User: The target is an acylphosphatase from Actinomycetes, possibly a single domain of it: MIARRFTVTGRVQGVGFRWAAQGEAERLGVVGRVRNRTDGAVEILAQGERAAMDEFASWLEHGPRFAQVADVDAEPVEPIDVDGFEITR

The starting binder is a nanobody, numbered sequentially along its chain: QVQLVESGGGLVQAGGSLRLSCAASGFPVSRKSMAWYRQAPGKEREWVAAISAEDGSTKYADSVKGRFTISRDNAKNTVYLQMNSLKPEDTAVYYCYVFVRGDYWGQGTQVTVSA

Backbone model:
């Protein structure tokens, strides 16, 4: 199990990013949460098995169909104890 | 193009200090979160410390808090791990990590702390 905080920048808000990320996380067995930041970024706290997290990170590079992802930054963090993948404010 | 080269490992007695360096190329260390991991024989690689791209804030695993300090030098494009009050339990290969369109790891530098 590994945990990371992803910061996704670009044209990534208002394009269904949070809902698509939730769907992808659930498909992969990744838990955590996603939110829109006031600076226009999408922030994702994610935890899962290494292979699932690698695939999730790869998906974040592109996002949903209308997103234009400029950068994905990943910061390792301490493991979290959460049961699902939630959209938060 | 992205490369990470760790250095500064070695053999040190318990209570001693070492400073690890991670020279980065292919991206600016000022623009990416970076971290140190370590792997002891027979154990999984574990996170040790991170420095955030956003504001330079630092975070540490509980086992190293107060003893280790992560920092960066943007002019040298290098990240450091200052390790103080070393214990035999800190013996491991230490790896530098970054995510730039995928995970990148250095080859590691061995730290051995003798009792």
């Amino acid at each position: 199990m590994i945990a990371r905080r992803f910061t996704v920048t670009g044209r990534v808000q208002g394009v269904g990013f949070r809902w698509a990320a939730q769907g992808e996380a659930e498909r992969l067995g990744v838990v955590g949460r996603v939110r829109n930041r006031t600076d226009g970024a999408v922030e994702i706290l994610a935890q899962g098995e290494r292979a699932a997290m690698d695939e999730f990170a790869s998906w974040l590079e592109h996002g949903p169909r209308f997103a234009q992802v400029a950068d994905v930054d990943a910061e390792p963090v301490e493991p979290i104890d959460v049961d699902g993948f939630e959209i938060t404010r | 193009q992205v490369q990470l080269v760790e250095s500064g490992g070695g053999l040190v007695q318990a209570g001693g200090s070492l400073r690890l360096s991670c020279a980065a190329s292919g991206f600016p260390v000022s623009r990416k979160s970076m971290a140190w991991y370590r792997q002891a024989p027979g154990k999984e690689r574990e996170w040790v410390a991170a420095i955030s791209a956003e504001d330079g804030s630092t975070k540490y695993a509980d086992s190293v808090k107060g003893r280790f300090t992560i920092s960066r030098d943007n002019a040298k494009n290098t990240v450091y791990l200052q390790m103080n009050s070393l214990k035999p339990e800190d013996t491991a290969v230490y790896y530098c990590y970054v995510f730039v369109r995928g995970d990148y790891w250095g080859q590691g530098t061995q730290v051995t702390v003798s009792a």

Where does it sit?

Advisor: The site spans the target's strand residues Arg4, Arg5, Thr7, Thr9, Arg37 and Asp71 to Pro76, its helical Arg50, Asp54, Ala57 and Glu61, and Glu78 in a loop. All structures and outcomes here are computed, and no experiment confirms them.

User: What does p.Ala53Tyr do in the binder's CDR2?

Advisor: Predicted binding is essentially unchanged. Alanine only grazes target Asp73, while tyrosine rests against both Asp73 and Thr7, but the extra contact brings no evident benefit. The starting design stays.

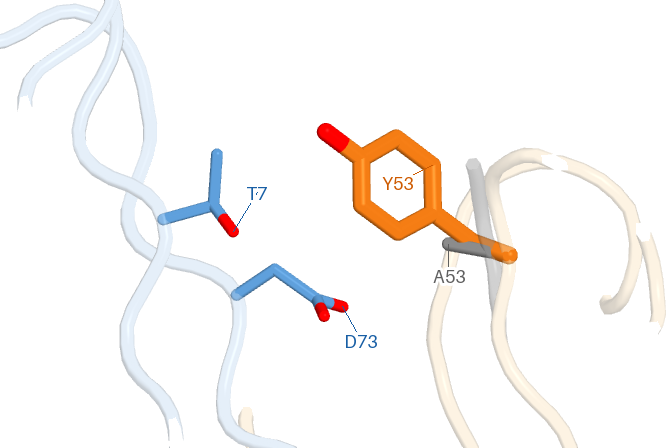
The p.Ala53Tyr swap beside target Thr7 and Asp73, with the old side chain gray, the new one orange and target residues blue. In every panel, a dashed line is a polar contact in that particular model; only those that persist from model to model count as bonds in the text.

User: And p.Ser33Arg/p.Tyr97Val/p.Asp103Tyr?

Advisor: That is a large predicted loss, and the variant is dropped. Originally, Ser33 in CDR1 hydrogen-bonds to target Asp73, while in CDR3 Tyr97 hydrogen-bonds to target Arg4 and Asp103 forms a salt bridge with it. The variant cannot be placed reliably, so its contacts are unknown and no single swap takes the blame.

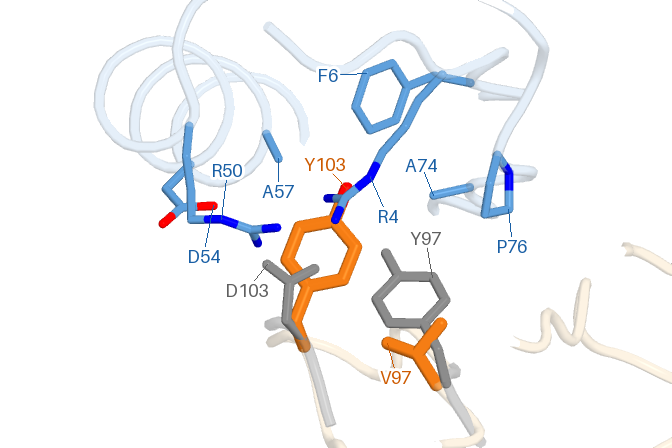
The p.Asp103Tyr and p.Tyr97Val swaps overlaid on the earlier pose, near target Arg4, Arg50 and Pro76.

User: What about p.Ser52Tyr/p.Phe99Leu/p.Gly102Ala?

Advisor: Predicted binding is far weaker, so these are discarded too. Phe99 in CDR3 lies against target Ala57, Glu61, Val72 and Ala74, whereas Ser52 and Gly102 make only glancing contact. Losing the ring or crowding the small positions could matter, but there is no trustworthy pose to tell.

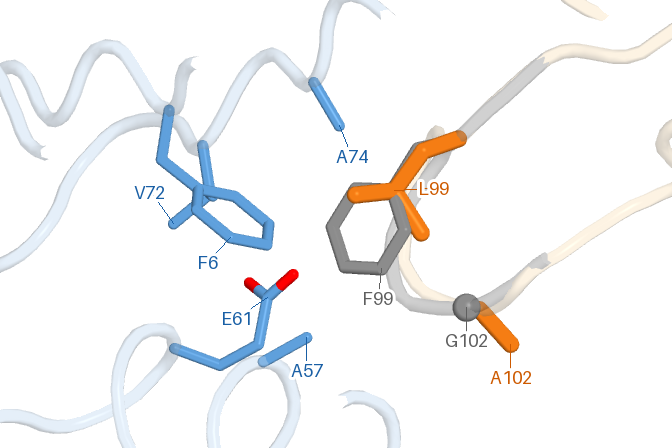
The p.Phe99Leu and p.Gly102Ala swaps overlaid on the earlier pose, near target Ala57, Glu61, Val72 and Ala74.

User: How does p.Tyr97Leu fare?

Advisor: It gives a predicted gain and becomes the best design so far. Tyrosine hydrogen-bonds to target Arg4 and leans on Pro76; leucine just brushes them, and binder Trp47 also loses contact with that proline. These contacts do not explain the gain.

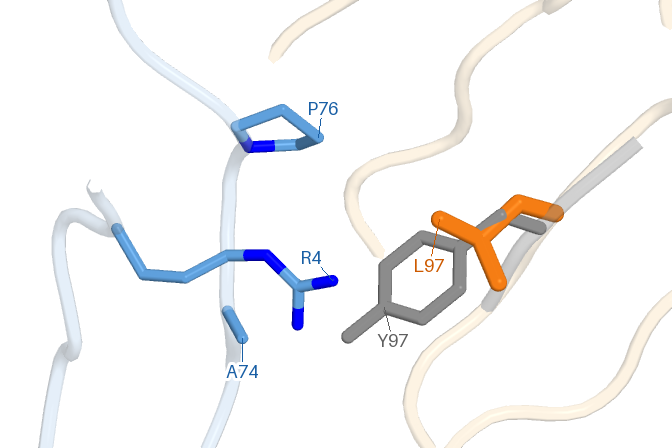
The p.Tyr97Leu swap with target Arg4, Ala74 and Pro76.

User: What happens on adding p.Pro28Ala/p.Ala53Tyr/p.Glu54Asp?

Advisor: The combination is predicted to stabilize the complex, and all of it carries forward. Position 28 in CDR1 has no lasting target contact either way, and Tyr53 again meets target Thr7 and Asp73. In CDR2, Asp54 keeps glutamate's salt bridge to target Arg37 without its closeness to the negative Asp39. Binder Ser52 also gains a hydrogen bond to target Glu75. Less repulsion is a plausible reason, though the swaps are not separated here.

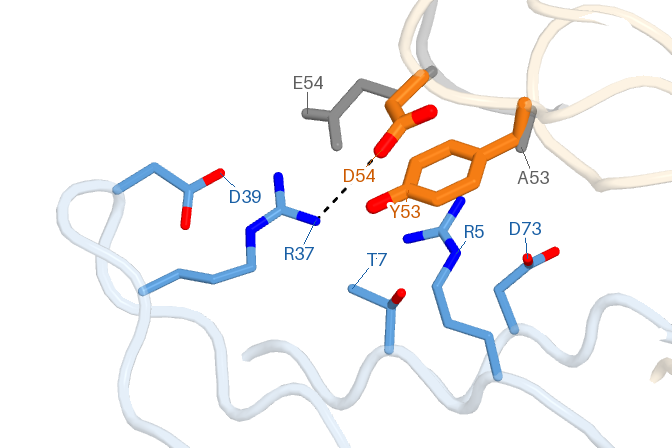
The p.Glu54Asp and p.Ala53Tyr swaps with target Thr7, Arg37, Asp39 and Asp73.

User: And p.Phe99Tyr on top of that?

Advisor: Predicted binding is stronger, making this the best design so far. The ring still covers target Ala57, Val72 and Ala74, and the new hydroxyl hydrogen-bonds to Glu61. Tyrosine seems to suit a hydrophobic patch with an acidic rim.

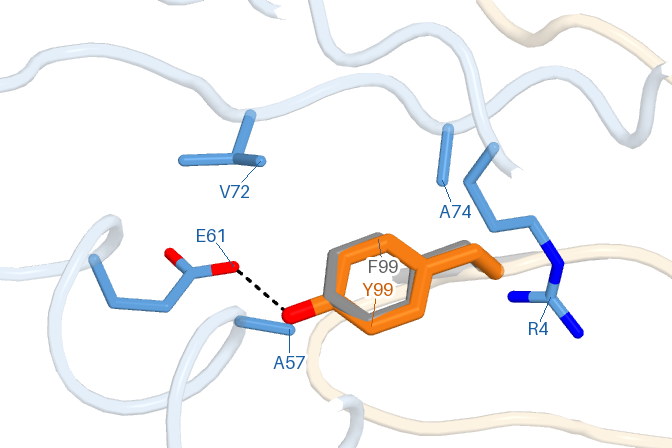
The p.Phe99Tyr swap with target Ala57, Glu61, Val72 and Ala74.

User: What comes of p.Ala35Val/p.Tyr53Lys/p.Asp103Trp?

Advisor: A large predicted loss, so none is kept. Val35 still meets target Pro76, and Lys53 still meets Thr7 and Asp73. Trp103 lies against target Arg4 and Ala74, giving up aspartate's salt bridges to Arg4 and Arg50. Framework contacts around target Pro76 and Glu78 also rearrange. The lost bridges are a likely cause, but not an isolated one.

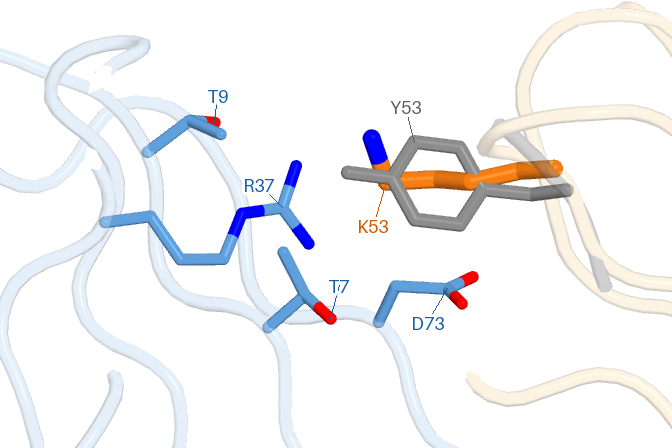
The p.Tyr53Lys swap with target Thr7, Thr9, Arg37 and Asp73.

User: What about p.Asp103Ser alone?

Advisor: It is predicted to destabilize the complex severely and is set aside. Short, neutral serine makes no lasting target contact. Aspartate's pairing with target Arg4 and Arg50 evidently outweighs any repulsion from the target's nearby Asp54.

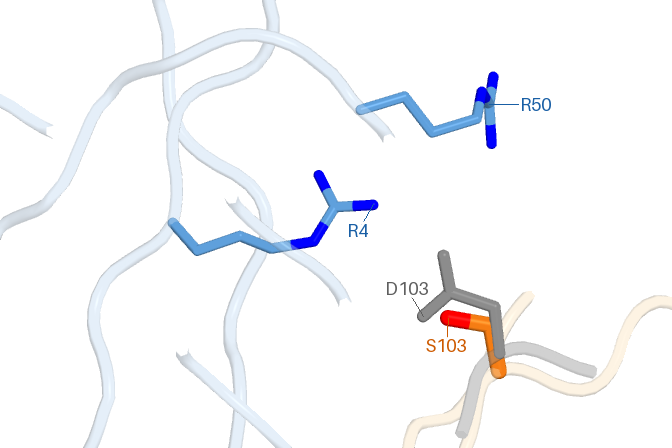
The p.Asp103Ser swap with target Arg4 and Arg50.

User: How does p.Ser33His do?

Advisor: Predicted binding is weaker, so serine stays. Histidine keeps a hydrogen bond to target Asp73 and contact with Glu75, and reaches Pro76, but the backbone hydrogen bond to Asp73 goes. The nanobody shifts, and its Lys32 lets go of target Asp71 and Val72. The ring is probably too bulky so close to this strand.

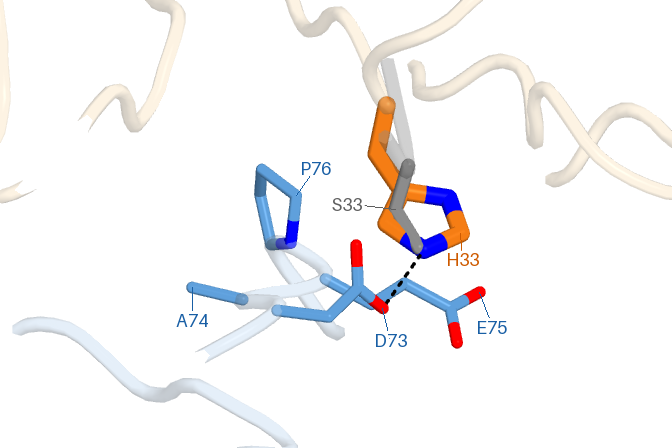
The p.Ser33His swap beside target Asp73 to Pro76.

User: And reverting with p.Tyr53Ala?

Advisor: There is no clear predicted change, and tyrosine is retained. Alanine loses target Thr7 and only skims Asp73, and binder Asp103 loses its bridge to target Arg50. This suggests that Tyr53 contributes little, and that the earlier combined gain owes more to position 54 or 28.

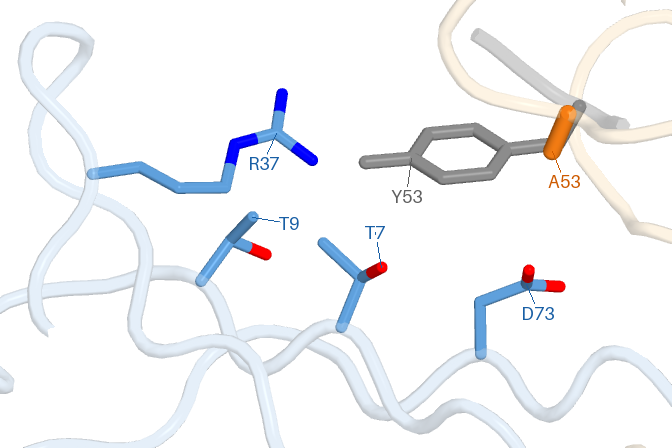
The p.Tyr53Ala swap with target Thr7, Thr9, Arg37 and Asp73.

User: What does p.Ser52Lys do?

Advisor: It brings a predicted loss and is not adopted. Serine in this CDR2 position hydrogen-bonds to target Arg5 and Glu75. Lysine merely rests against Glu75 and puts positive charge near target Arg37, while binder Lys59 loses its salt bridge to Glu75. A small, neutral hydroxyl appears to fit these mixed charges better.

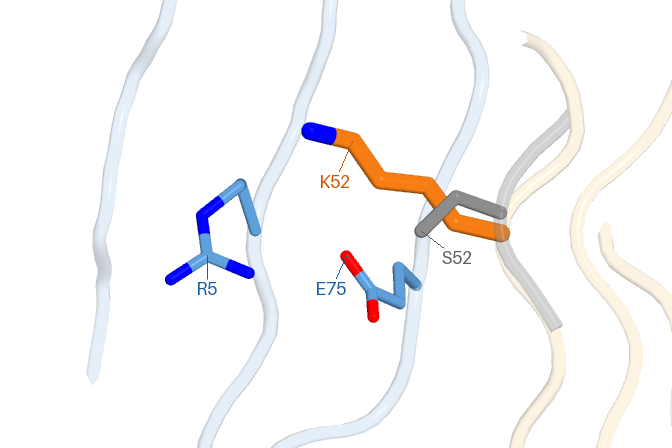
The p.Ser52Lys swap with target Arg5 and Glu75.

User: And p.Ser52Phe/p.Leu97Tyr/p.Asp103Lys?

Advisor: Predicted binding is much weaker, and the best design so far stands. No dependable pose emerges, so explanations are tentative. Phenylalanine cannot make Ser52's hydrogen bonds, position 97 returns to its less favored tyrosine, and Lys103 would bring positive charge toward target Arg4 and Arg50.

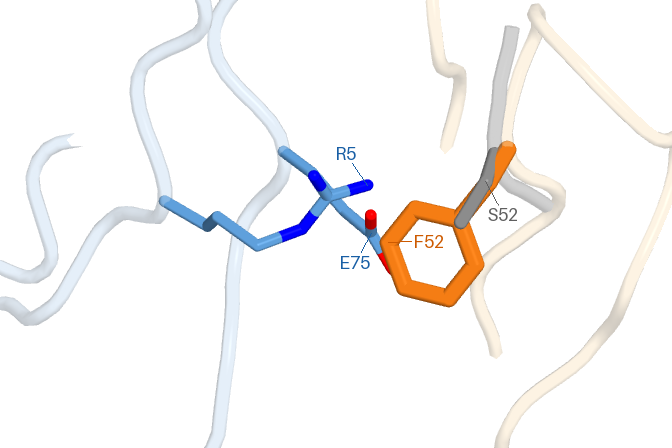
The p.Ser52Phe swap overlaid on the earlier pose, with target Arg5 and Glu75.

User: What about p.Asp54His?

Advisor: This swap is predicted to destabilize the complex, so aspartate remains. The salt bridge to target Arg37 gives way to faint contact with Arg37 and Thr7. Mostly neutral histidine is presumably a poor substitute for an acid here.

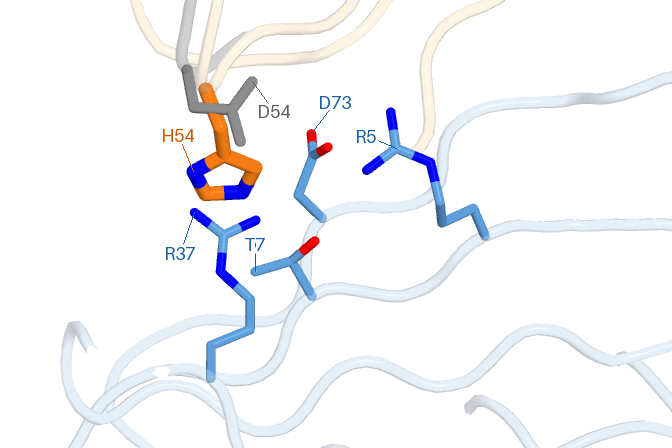
The p.Asp54His swap with target Arg5, Thr7, Arg37 and Asp73.

User: How does p.Lys32Arg/p.Tyr53Ala/p.Tyr99His fare?

Advisor: The predicted loss is large, and the variant is dropped. Arg32 in CDR1 preserves lysine's salt bridge to target Asp71 and hydrogen bond to the Val72 backbone. Ala53 sheds target Thr7, which matters little on its own. His99 keeps only target Ala74, losing Ala57, Val72 and Glu61, while binder Trp47 gains contacts with target Pro76 and Val77. The smaller, more polar ring at 99 is the main suspect, though untested alone.

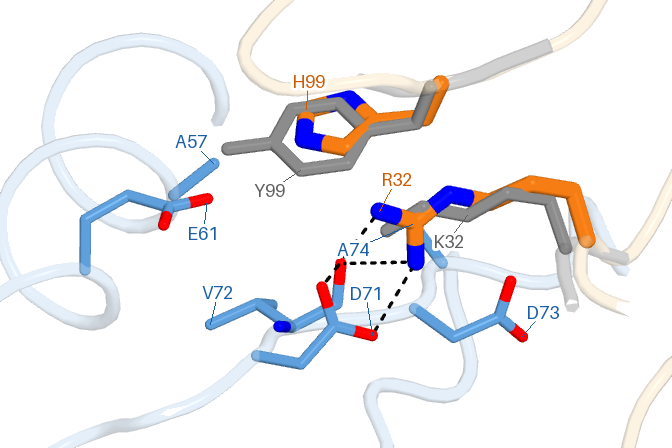
The p.Tyr99His and p.Lys32Arg swaps with target Ala57, Glu61 and Asp71 to Ala74.

User: And p.Ala35Asn?

Advisor: Predicted binding is far weaker, so alanine stays. This CDR1 position touches target Pro76 either way, but with asparagine, binder Tyr37 loses that proline, Trp47 loses target Glu78, and Ser52 loses its hydrogen bond to target Arg5. A larger, polar group against the proline probably unsettles its neighbors.

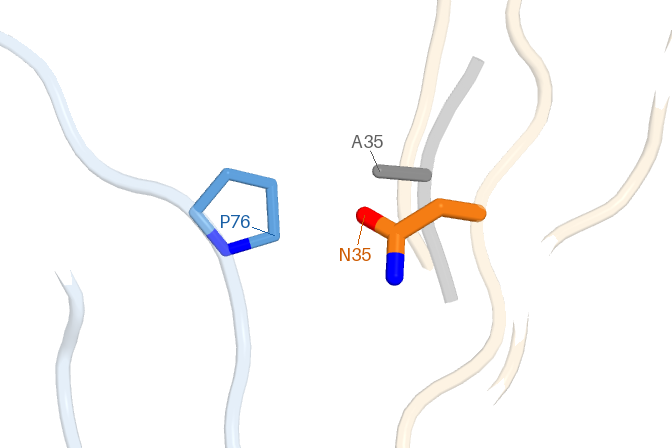
The p.Ala35Asn swap with target Pro76.

User: What does p.Arg101Tyr do?

Advisor: It is a predicted loss, and arginine is kept. Tyrosine in this CDR3 position still touches target Glu61 but cannot form arginine's salt bridge, suggesting that the charge matters.

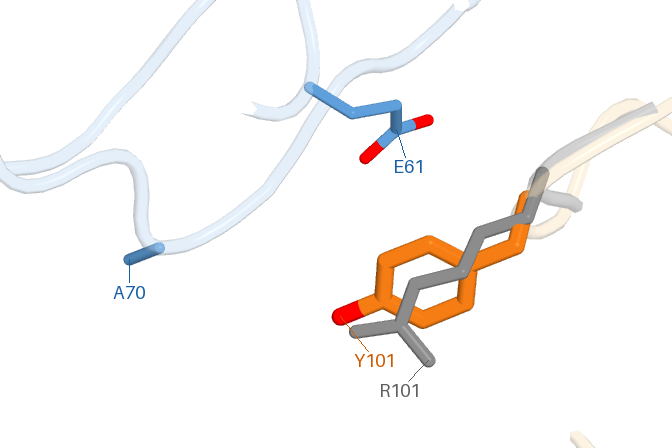
The p.Arg101Tyr swap with target Glu61 and Ala70.

User: Which design is best overall?

Advisor: It is p.Pro28Ala/p.Ala53Tyr/p.Glu54Asp/p.Tyr97Leu/p.Phe99Tyr, with a confidently modelled interface and far stronger predicted binding than the start: QVQLVESGGGLVQAGGSLRLSCAASGFAVSRKSMAWYRQAPGKEREWVAAISYDDGSTKYADSVKGRFTISRDNAKNTVYLQMNSLKPEDTAVYYCLVYVRGDYWGQGTQVTVSA

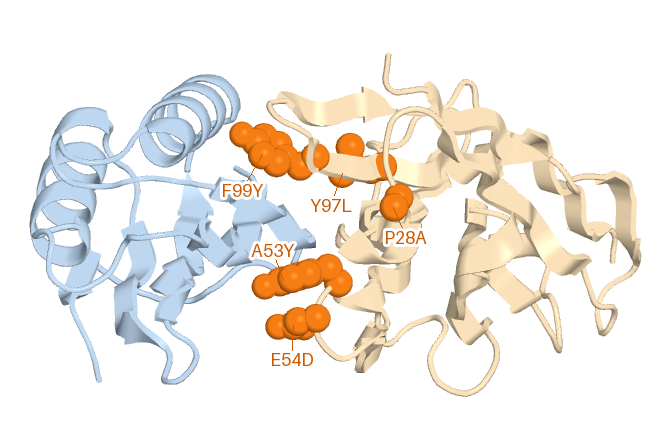
The final complex, with the target pale blue, the binder pale orange and side chains that differ from the start as orange spheres.

User: So what does this target want from a binder?

Advisor: The predictions favor well-matched charges around a hydrophobic patch. Binder Tyr99 covers target Ala57, Val72 and Ala74 and hydrogen-bonds to Glu61, which also pairs with binder Arg101. Acids belong at binder 103, facing target Arg4 and Arg50, and at 54, facing Arg37. Binder Lys32 and Lys59 pair with target Asp71 and Glu75, though neither is tested alone.

Small residues are favored along the target's Asp73 to Pro76 stretch: serines at binder 33 and 52 for hydrogen bonds, and alanine at 35, beside framework Tyr37. Leucine is preferred to tyrosine at 97, and 53 accepts alanine or tyrosine. The predictions argue against neutralizing 54, 101 or 103, enlarging 33, 35 or 52, and, less certainly, shrinking the ring at 99.